Engineer: The target is Pleckstrin homology-like domain family A member 2.

Target sequence: MKSPDEVLREGELEKRSDSLFQLWKKKRGVLTSDRLSLFPASPRARPKELRFHSILKVDCVERTGKYVYFTIVTTDHKEIDFRCAGESCWNAAIALALIDFQNRRALQDFRSRQERTAPAALAAPAEAAEAAVAAAASEPSGPSPQPKPRTP

Starting binder: NEEVREAFEEYKEEGGEALFYIFAAALKESDELFVELPREYLRSMNLMEDTIEEAIKRTKEYAEEYLKEAQ

Predicted structure:
């Protein structure tokens, strides 16, 4: 698969401000395979990154003839509100990229768990297998035992 | 069915890994009911139908890769 720096979509969307008036502020969005970056119009304001690792889902709240309103929900349950021109389809692009990221993470986690579970049996080099056979032959019963219950 | 649904509820907080595992289980069992759970989850996000189908297609590709490695 691909470089996390490959841009999947770039363009304009609006984010609702956290300020007292909750105004819609224009941002230039840059979507990659692992994050959405938001660049403000003002050169004094800092860009913001919403990394998919910290995003739970994208909810489309409302579609009107002019705007699609959607919310990004973080894993700690914060809600960040957006709107975009209906034909720009930002909510769909973000949702698909997020799902792809989550699928890749699940597959990678599966592979990591298999490597941890199997290396002694499957991928072990002959040296490790030979040593284990020698140890088993010289110590017919292991001394130790049962693990004790863990205390909290 | 019930096991898959319970796994889905447990993994929902982990950001979509449940979707992948549910889809992989559905493909392994060739059970159309299990394929419908991913669709229902995606519809709960109020996504358009064409977006849902694209997400299903992509998730299926990942699940097929997983099943090949499990064999």
């Amino acid at each position: 698969m691909k470089s996390p720096d490959e841009v999947l979509r770039e363009g304009e969307l609006e984010k609702r401000s956290d300020s007292l008036f909750q105004l819609w502020k224009k941002k230039r969005g840059v979507l990659t395979s692992d994050r959405l970056s938001l660049f403000p119009a003002s050169p004094r304001a800092r860009p913001k990154e919403l990394r998919f690792h910290s995003i739970l889902k994208v909810d489309c709240v409302e579609r009107t003839g002019k705007y699609v309103y959607f919310t990004i929900v973080t894993t700690d349950h914060k809600e960040i509100d957006f709107r975009c021109a209906g034909e720009s389809c930002w909510n769909a692009a973000i949702a698909l990229a997020l799902i792809d990221f989550q699928n890749r993470r699940a597959l990678q986690d599966f592979r990591s768990r298999q490597e941890r579970t199997a290396p002694a049996a499957l991928a072990a080099p002959a040296e490790a297998a030979e040593a284990a056979v020698a140890a088993a032959a010289s110590e017919p019963s292991g001394p130790s035992p049962q693990p004790k219950p863990r205390t909290p | 069915n019930e096991e898959v649904r319970e796994a889905f509820e447990e993994y929902k907080e982990e950001g979509g890994e449940a979707l992948f595992y549910i889809f992989a289980a559905a493909l392994k069992e060739s059970d159309e009911l299990f394929v419908e759970l991913p669709r229902e989850y995606l519809r709960s996000m109020n996504l358009m139908e064409d977006t849902i189908e694209e997400a299903i297609k992509r998730t299926k590709e990942y699940a097929e890769e997983y099943l090949k490695e499990a064999q």

Analyst: All structures and effects here are computed, not measured, and rest on how a model rates the predicted interface.

Engineer: What does L42I+E69V do?

Analyst: Predicted affinity decreases, and the model cannot place the binder reliably. In the starting design, L42 in binder helix 3 grazes target I99, while E69 in helix 4 forms a salt bridge with target R111. Valine cannot supply that charge, but either mutation could be responsible. The starting design remains the reference.

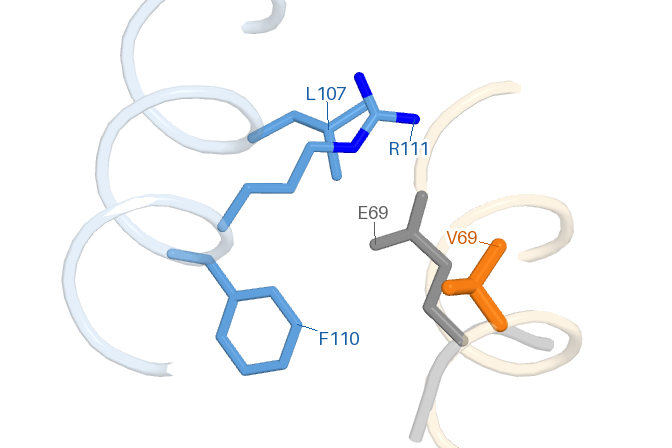
E69V laid onto the earlier pose near L107, F110 and R111, with the old side chain gray, the new one orange and target residues blue. Here and below, any dashes link polar atoms that lie close in one sampled model; the text goes by what most predictions agree on, which may be fewer bonds.

Engineer: And E14W, in the binder's first helix?

Analyst: It increases predicted affinity and becomes the reference. Neither glutamate nor tryptophan holds a steady target contact here. The pose shifts, bringing binder A70 against target F110 and separating binder F20 from target L107. The benefit may be indirect, since no contact at position 14 explains it.

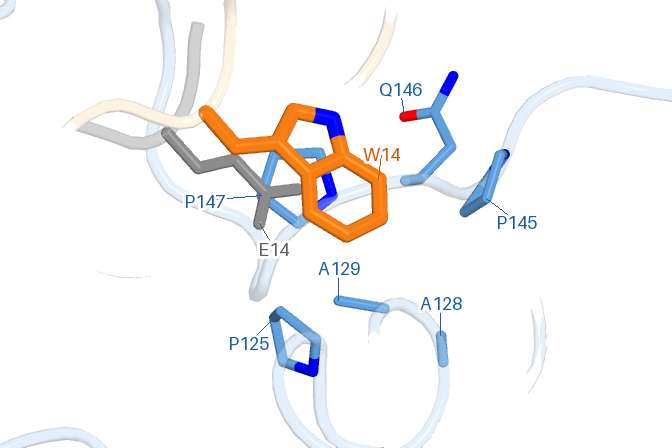
E14W near target P125, A128 and P145, with the old binder laid onto the new pose.

Engineer: What about Y62F, in helix 4?

Analyst: Predicted affinity decreases, so the reference stands. Tyrosine rests against target N103 and R104. Phenylalanine, lacking only the hydroxyl, keeps both and adds L107. As the pose moves, binder Y11 and W14 also reach target A128 and P125. These added contacts leave the decrease unexplained.

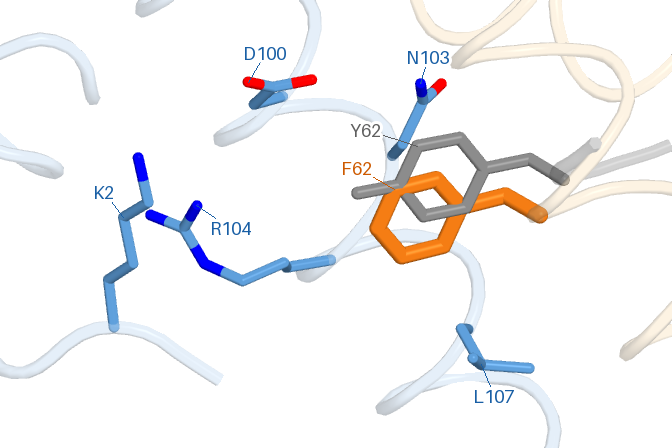
Y62F with target D100, N103, R104 and L107.

Engineer: How does P38S, in helix 3, fare?

Analyst: It brings a large increase in predicted affinity, and the reference now carries E14W+P38S. Neither residue steadily touches the target, but the binder repositions and its Y66 meets target L107. Proline restricts the backbone and lacks an amide hydrogen, so serine may let this helix settle more favorably.

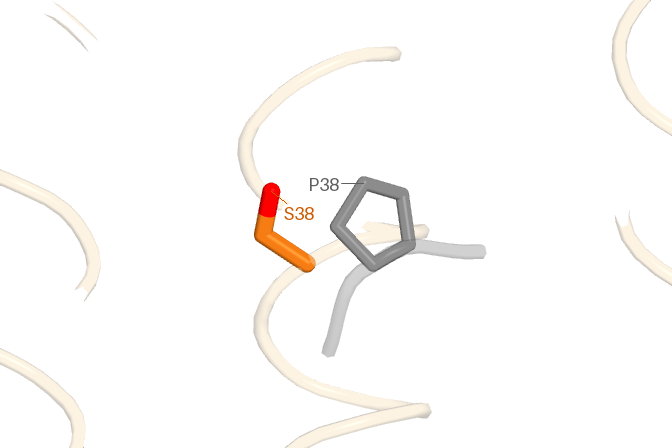
P38S, with no target residue close enough to be drawn.

Engineer: What happens with W14G?

Analyst: Predicted affinity is about the same, and W14 stays. Both residues only brush target L56. The pose adjusts, with binder Y62 coming against target D100. Since the whole side chain can go, the tryptophan ring seems dispensable in this background.

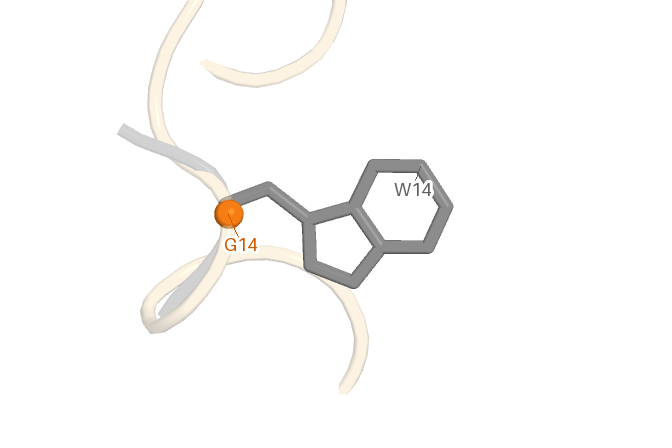
W14G, with no target residue within drawing range.

Engineer: And G16D, in helix 2?

Analyst: A decrease in predicted affinity leaves the reference in place. Glycine hardly reaches target Q102, whereas aspartate forms a salt bridge with R150, in a target loop. The backbone of binder G15 also gains a hydrogen bond to Q102. The contacts don't account for the decrease, though losing glycine's backbone freedom might.

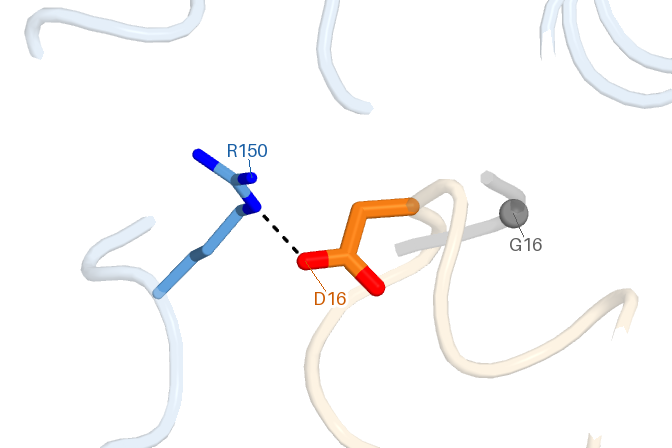
G16D beside target R150, with the old binder laid onto the new pose.

Engineer: What comes of L47I+Y62P?

Analyst: Predicted affinity decreases, and neither is kept. Binder L47, in the loop before helix 4, sits against target A95, while isoleucine only skims A95 and V58. Proline gives up the ring's packing on target N103 and R104 and could distort helix 4. Binder M45 also loses its backbone hydrogen bond with target C60. The two mutations' shares cannot be separated.

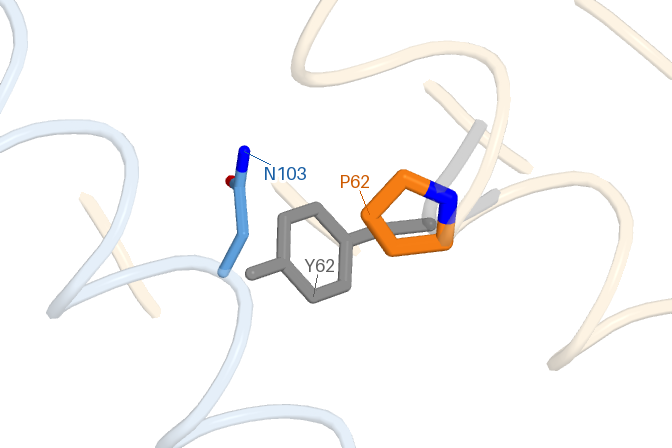
Y62P near target N103, with the old binder laid onto the new pose.

Engineer: What does M45K do, in helix 3?

Analyst: It decreases predicted affinity, so M45 remains. Methionine's backbone hydrogen-bonds to that of C60, on a target strand. With lysine the bond disappears, leaving a faint contact with target V58. A charged side chain may sit poorly here and pull the backbone out of position.

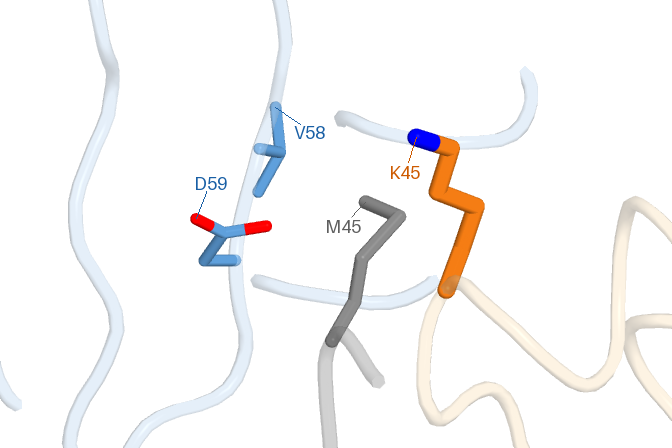
M45K beside target V58 and D59.

Engineer: How about E65Q, in helix 4?

Analyst: Predicted affinity holds about level, and the reference keeps E65. Glutamine loses the salt bridge to target R111 but still lies against L107. That charge pair appears expendable, perhaps because binder E69 also pairs with R111.

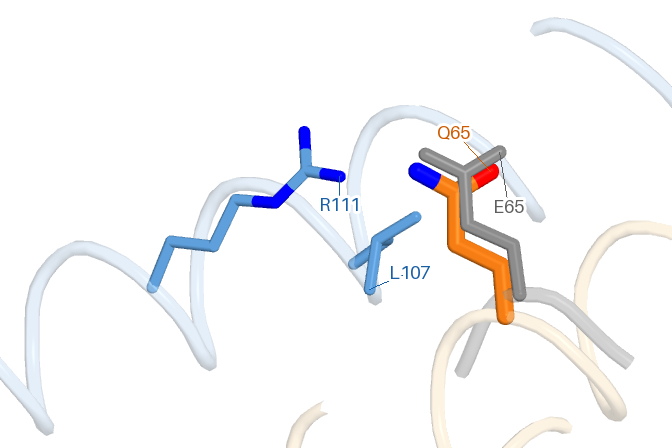
E65Q with target L107 and R111.

Engineer: And M48I+E69Q?

Analyst: Together they decrease predicted affinity, and both are dropped. In the binder loop, M48 lies against target R63, which the shorter, branched isoleucine scarcely reaches. Q69 replaces the R111 salt bridge with a hydrogen bond and packing, and its backbone bonds to target Q114. Lost loop packing, lost charge or both could be the cause.

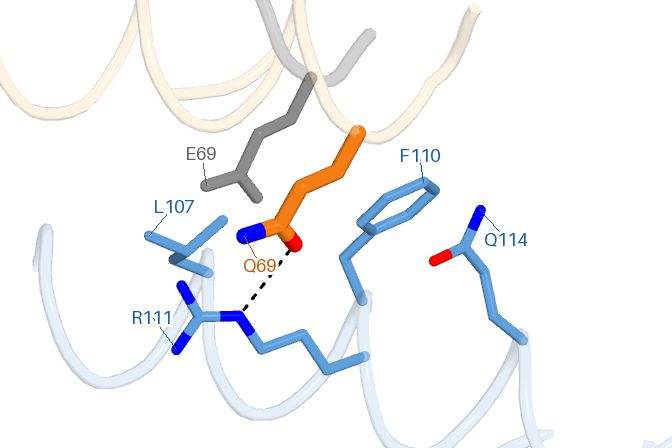
E69Q among target L107, F110, R111 and Q114.

Engineer: What is the effect of L42D?

Analyst: Predicted affinity decreases sharply, with no dependable pose, so L42 stays. Leucine touches target I99 only lightly, yet a charged aspartate is a poor partner for that hydrophobic residue. Leucine may also support the binder's own fold, which would give it more importance than its contact suggests.

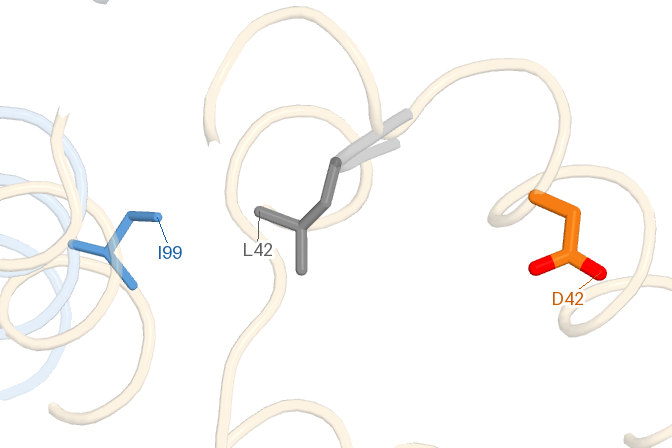
L42D laid onto the earlier pose beside target I99.

Engineer: What about T51K, in helix 4?

Analyst: Here predicted affinity decreases, and T51 is retained. Both side chains contact A92 and L96, on the target's helical surface. Binder E54 loses L96, although M45 gains target I99 and Y62 gains packing and a hydrogen bond with D100. A long, charged residue may suit this nonpolar patch less well than compact threonine.

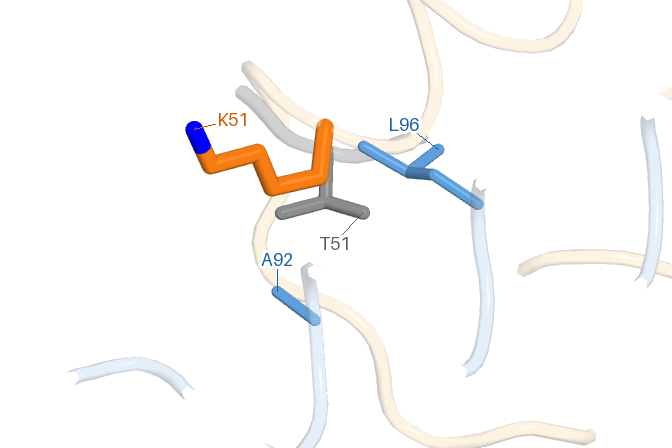
T51K against target A92 and L96.

Engineer: How does F20Y, in helix 2, turn out?

Analyst: The decrease in predicted affinity is large, and F20 stays. Phenylalanine lies against target N103 and A106. Tyrosine leaves A106, contacts I99, Q102 and N103, and hydrogen-bonds to Q102. The pose changes, and binder Y21 bonds to the backbone of target F110. Accommodating the hydroxyl probably displaces the ring, at a cost the new bonds don't repay.

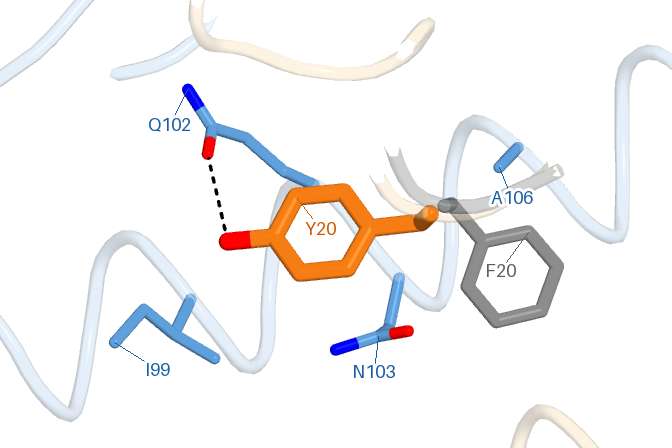
F20Y among target I99, Q102, N103 and A106, with the old binder laid onto the new pose.

Engineer: And G15P, in the loop after helix 1?

Analyst: There is no real change in predicted affinity, so it isn't adopted. Proline makes fuller contact with target L56 than glycine does. The loop seems to tolerate the rigid ring without profiting from that packing.

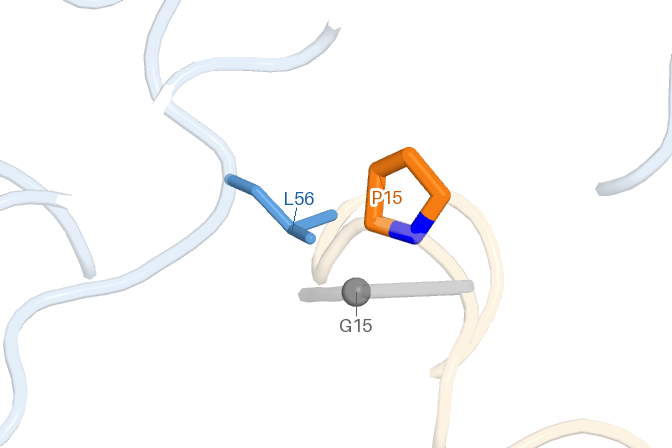
G15P beside target L56, with the old binder laid onto the new pose.

Engineer: What does E69R do?

Analyst: Predicted affinity decreases, and E69 remains. The salt bridge with target R111 gives way to two positive charges close together, which likely repel. This single mutation supports a preference for an acid here, consistent with the paired variants containing valine and glutamine.

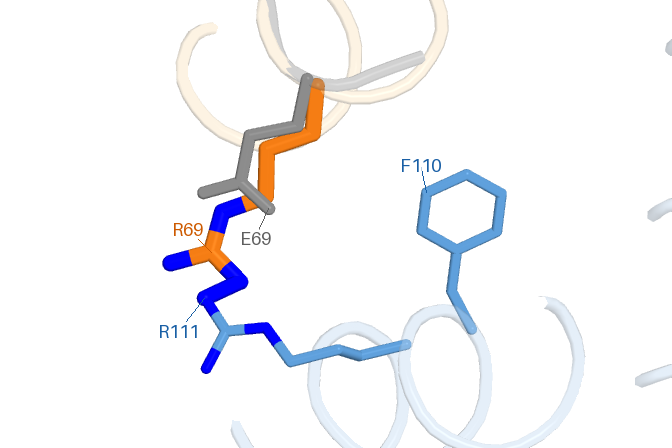
E69R near target F110 and R111, with the old binder laid onto the new pose.

Engineer: What about A70L, near the binder's C-terminus?

Analyst: It leaves predicted affinity essentially unchanged, and A70 stays. Both residues rest on target F110, so the extra hydrophobic bulk apparently adds little.

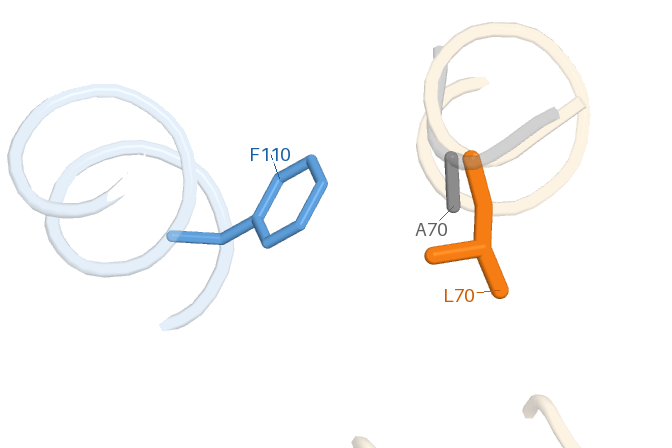
A70L against target F110, with the old binder laid onto the new pose.

Engineer: How does E17Q+Y62F fare?

Analyst: Predicted affinity increases, making this the reference. E17, in binder helix 2, forms a salt bridge with target R105 but sits near the negative D109. Neutral glutamine hydrogen-bonds to D109, stays against R105 and trades contact with Q102 for A106. F62 keeps the packing on target N103 and R104. Relief of repulsion is a plausible reason, but E17Q is never tested alone, and Y62F's earlier decrease comes from a background without P38S.

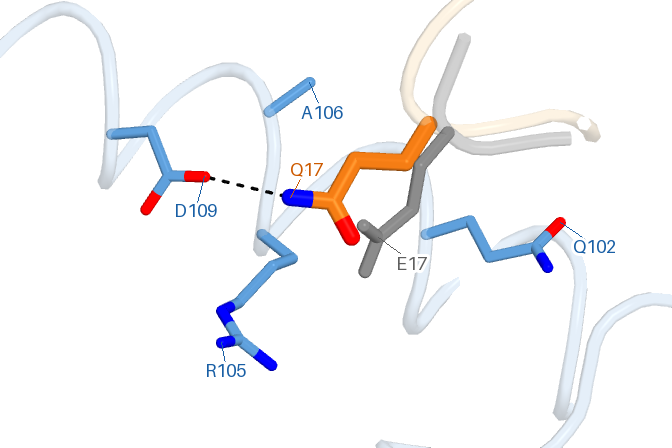
E17Q with target Q102, R105, A106 and D109.

Engineer: And M45Y+F62T?

Analyst: The pair decreases predicted affinity, so the reference holds. Y45 keeps the backbone bond with target C60 but lies against K57 instead of V58. T62 keeps target N103 and exchanges R104 for L107. In the shifted pose, binder E65 gains a salt bridge with R104, and W14 loses target P149. Either the bulkier residue at 45 or the missing ring at 62 could be responsible.

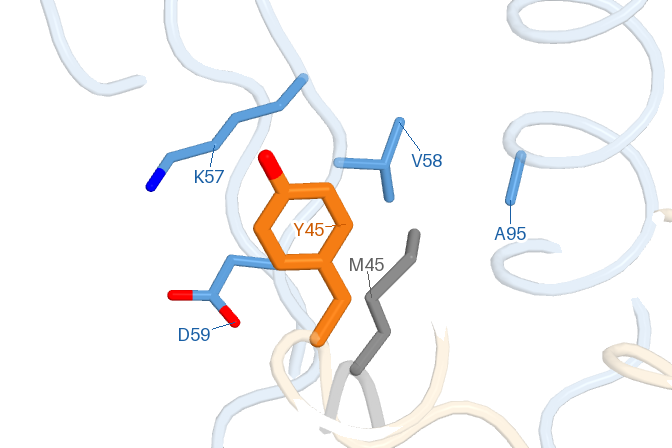
M45Y near target K57, V58, D59 and A95.

Engineer: Which design is best overall?

Analyst: The one carrying E14W+E17Q+P38S+Y62F, which has a confidently modelled interface and a large increase in predicted affinity over the start.

Final binder: NEEVREAFEEYKEWGGQALFYIFAAALKESDELFVELSREYLRSMNLMEDTIEEAIKRTKEFAEEYLKEAQ

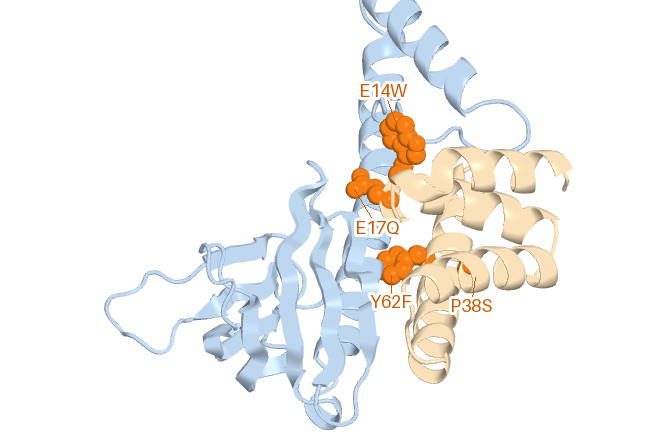
The final complex, with the target pale blue, the binder pale orange and the side chains that differ from the start as orange spheres.

Engineer: So what does this target want from a binder?

Analyst: The predictions favor broad coverage of its helical surface from A92 to R111. Binder helix 4 supplies compact T51 against target A92 and L96, R58 paired with D100, T59 hydrogen-bonded to N103, an aromatic ring at 62 against N103 and R104, and Y66 over L107 and F110. An acid at 69 faces R111, while the charge at 65 matters less. Positions 58, 59 and 66 are untested, so their roles rest on contacts alone.

From helix 2, the predictions favor phenylalanine at 20 against target N103 and A106, and possibly a neutral amide at 17 between R105 and D109. Binder L42, M45, L47 and M48 provide nonpolar contacts with target I99, V58, A95 and R63, while M45 and N46 hydrogen-bond to the backbone of C60. Away from the interface, serine is strongly favored over proline at 38.

The changes to avoid, by these predictions, are aspartate at 16 or 42, lysine at 45 or 51, arginine at 69 and a hydroxyl on the ring at 20. Proline at 62 is also suspect, though seen only in a pair. A new salt bridge or hydrogen bond does not by itself mean higher predicted affinity.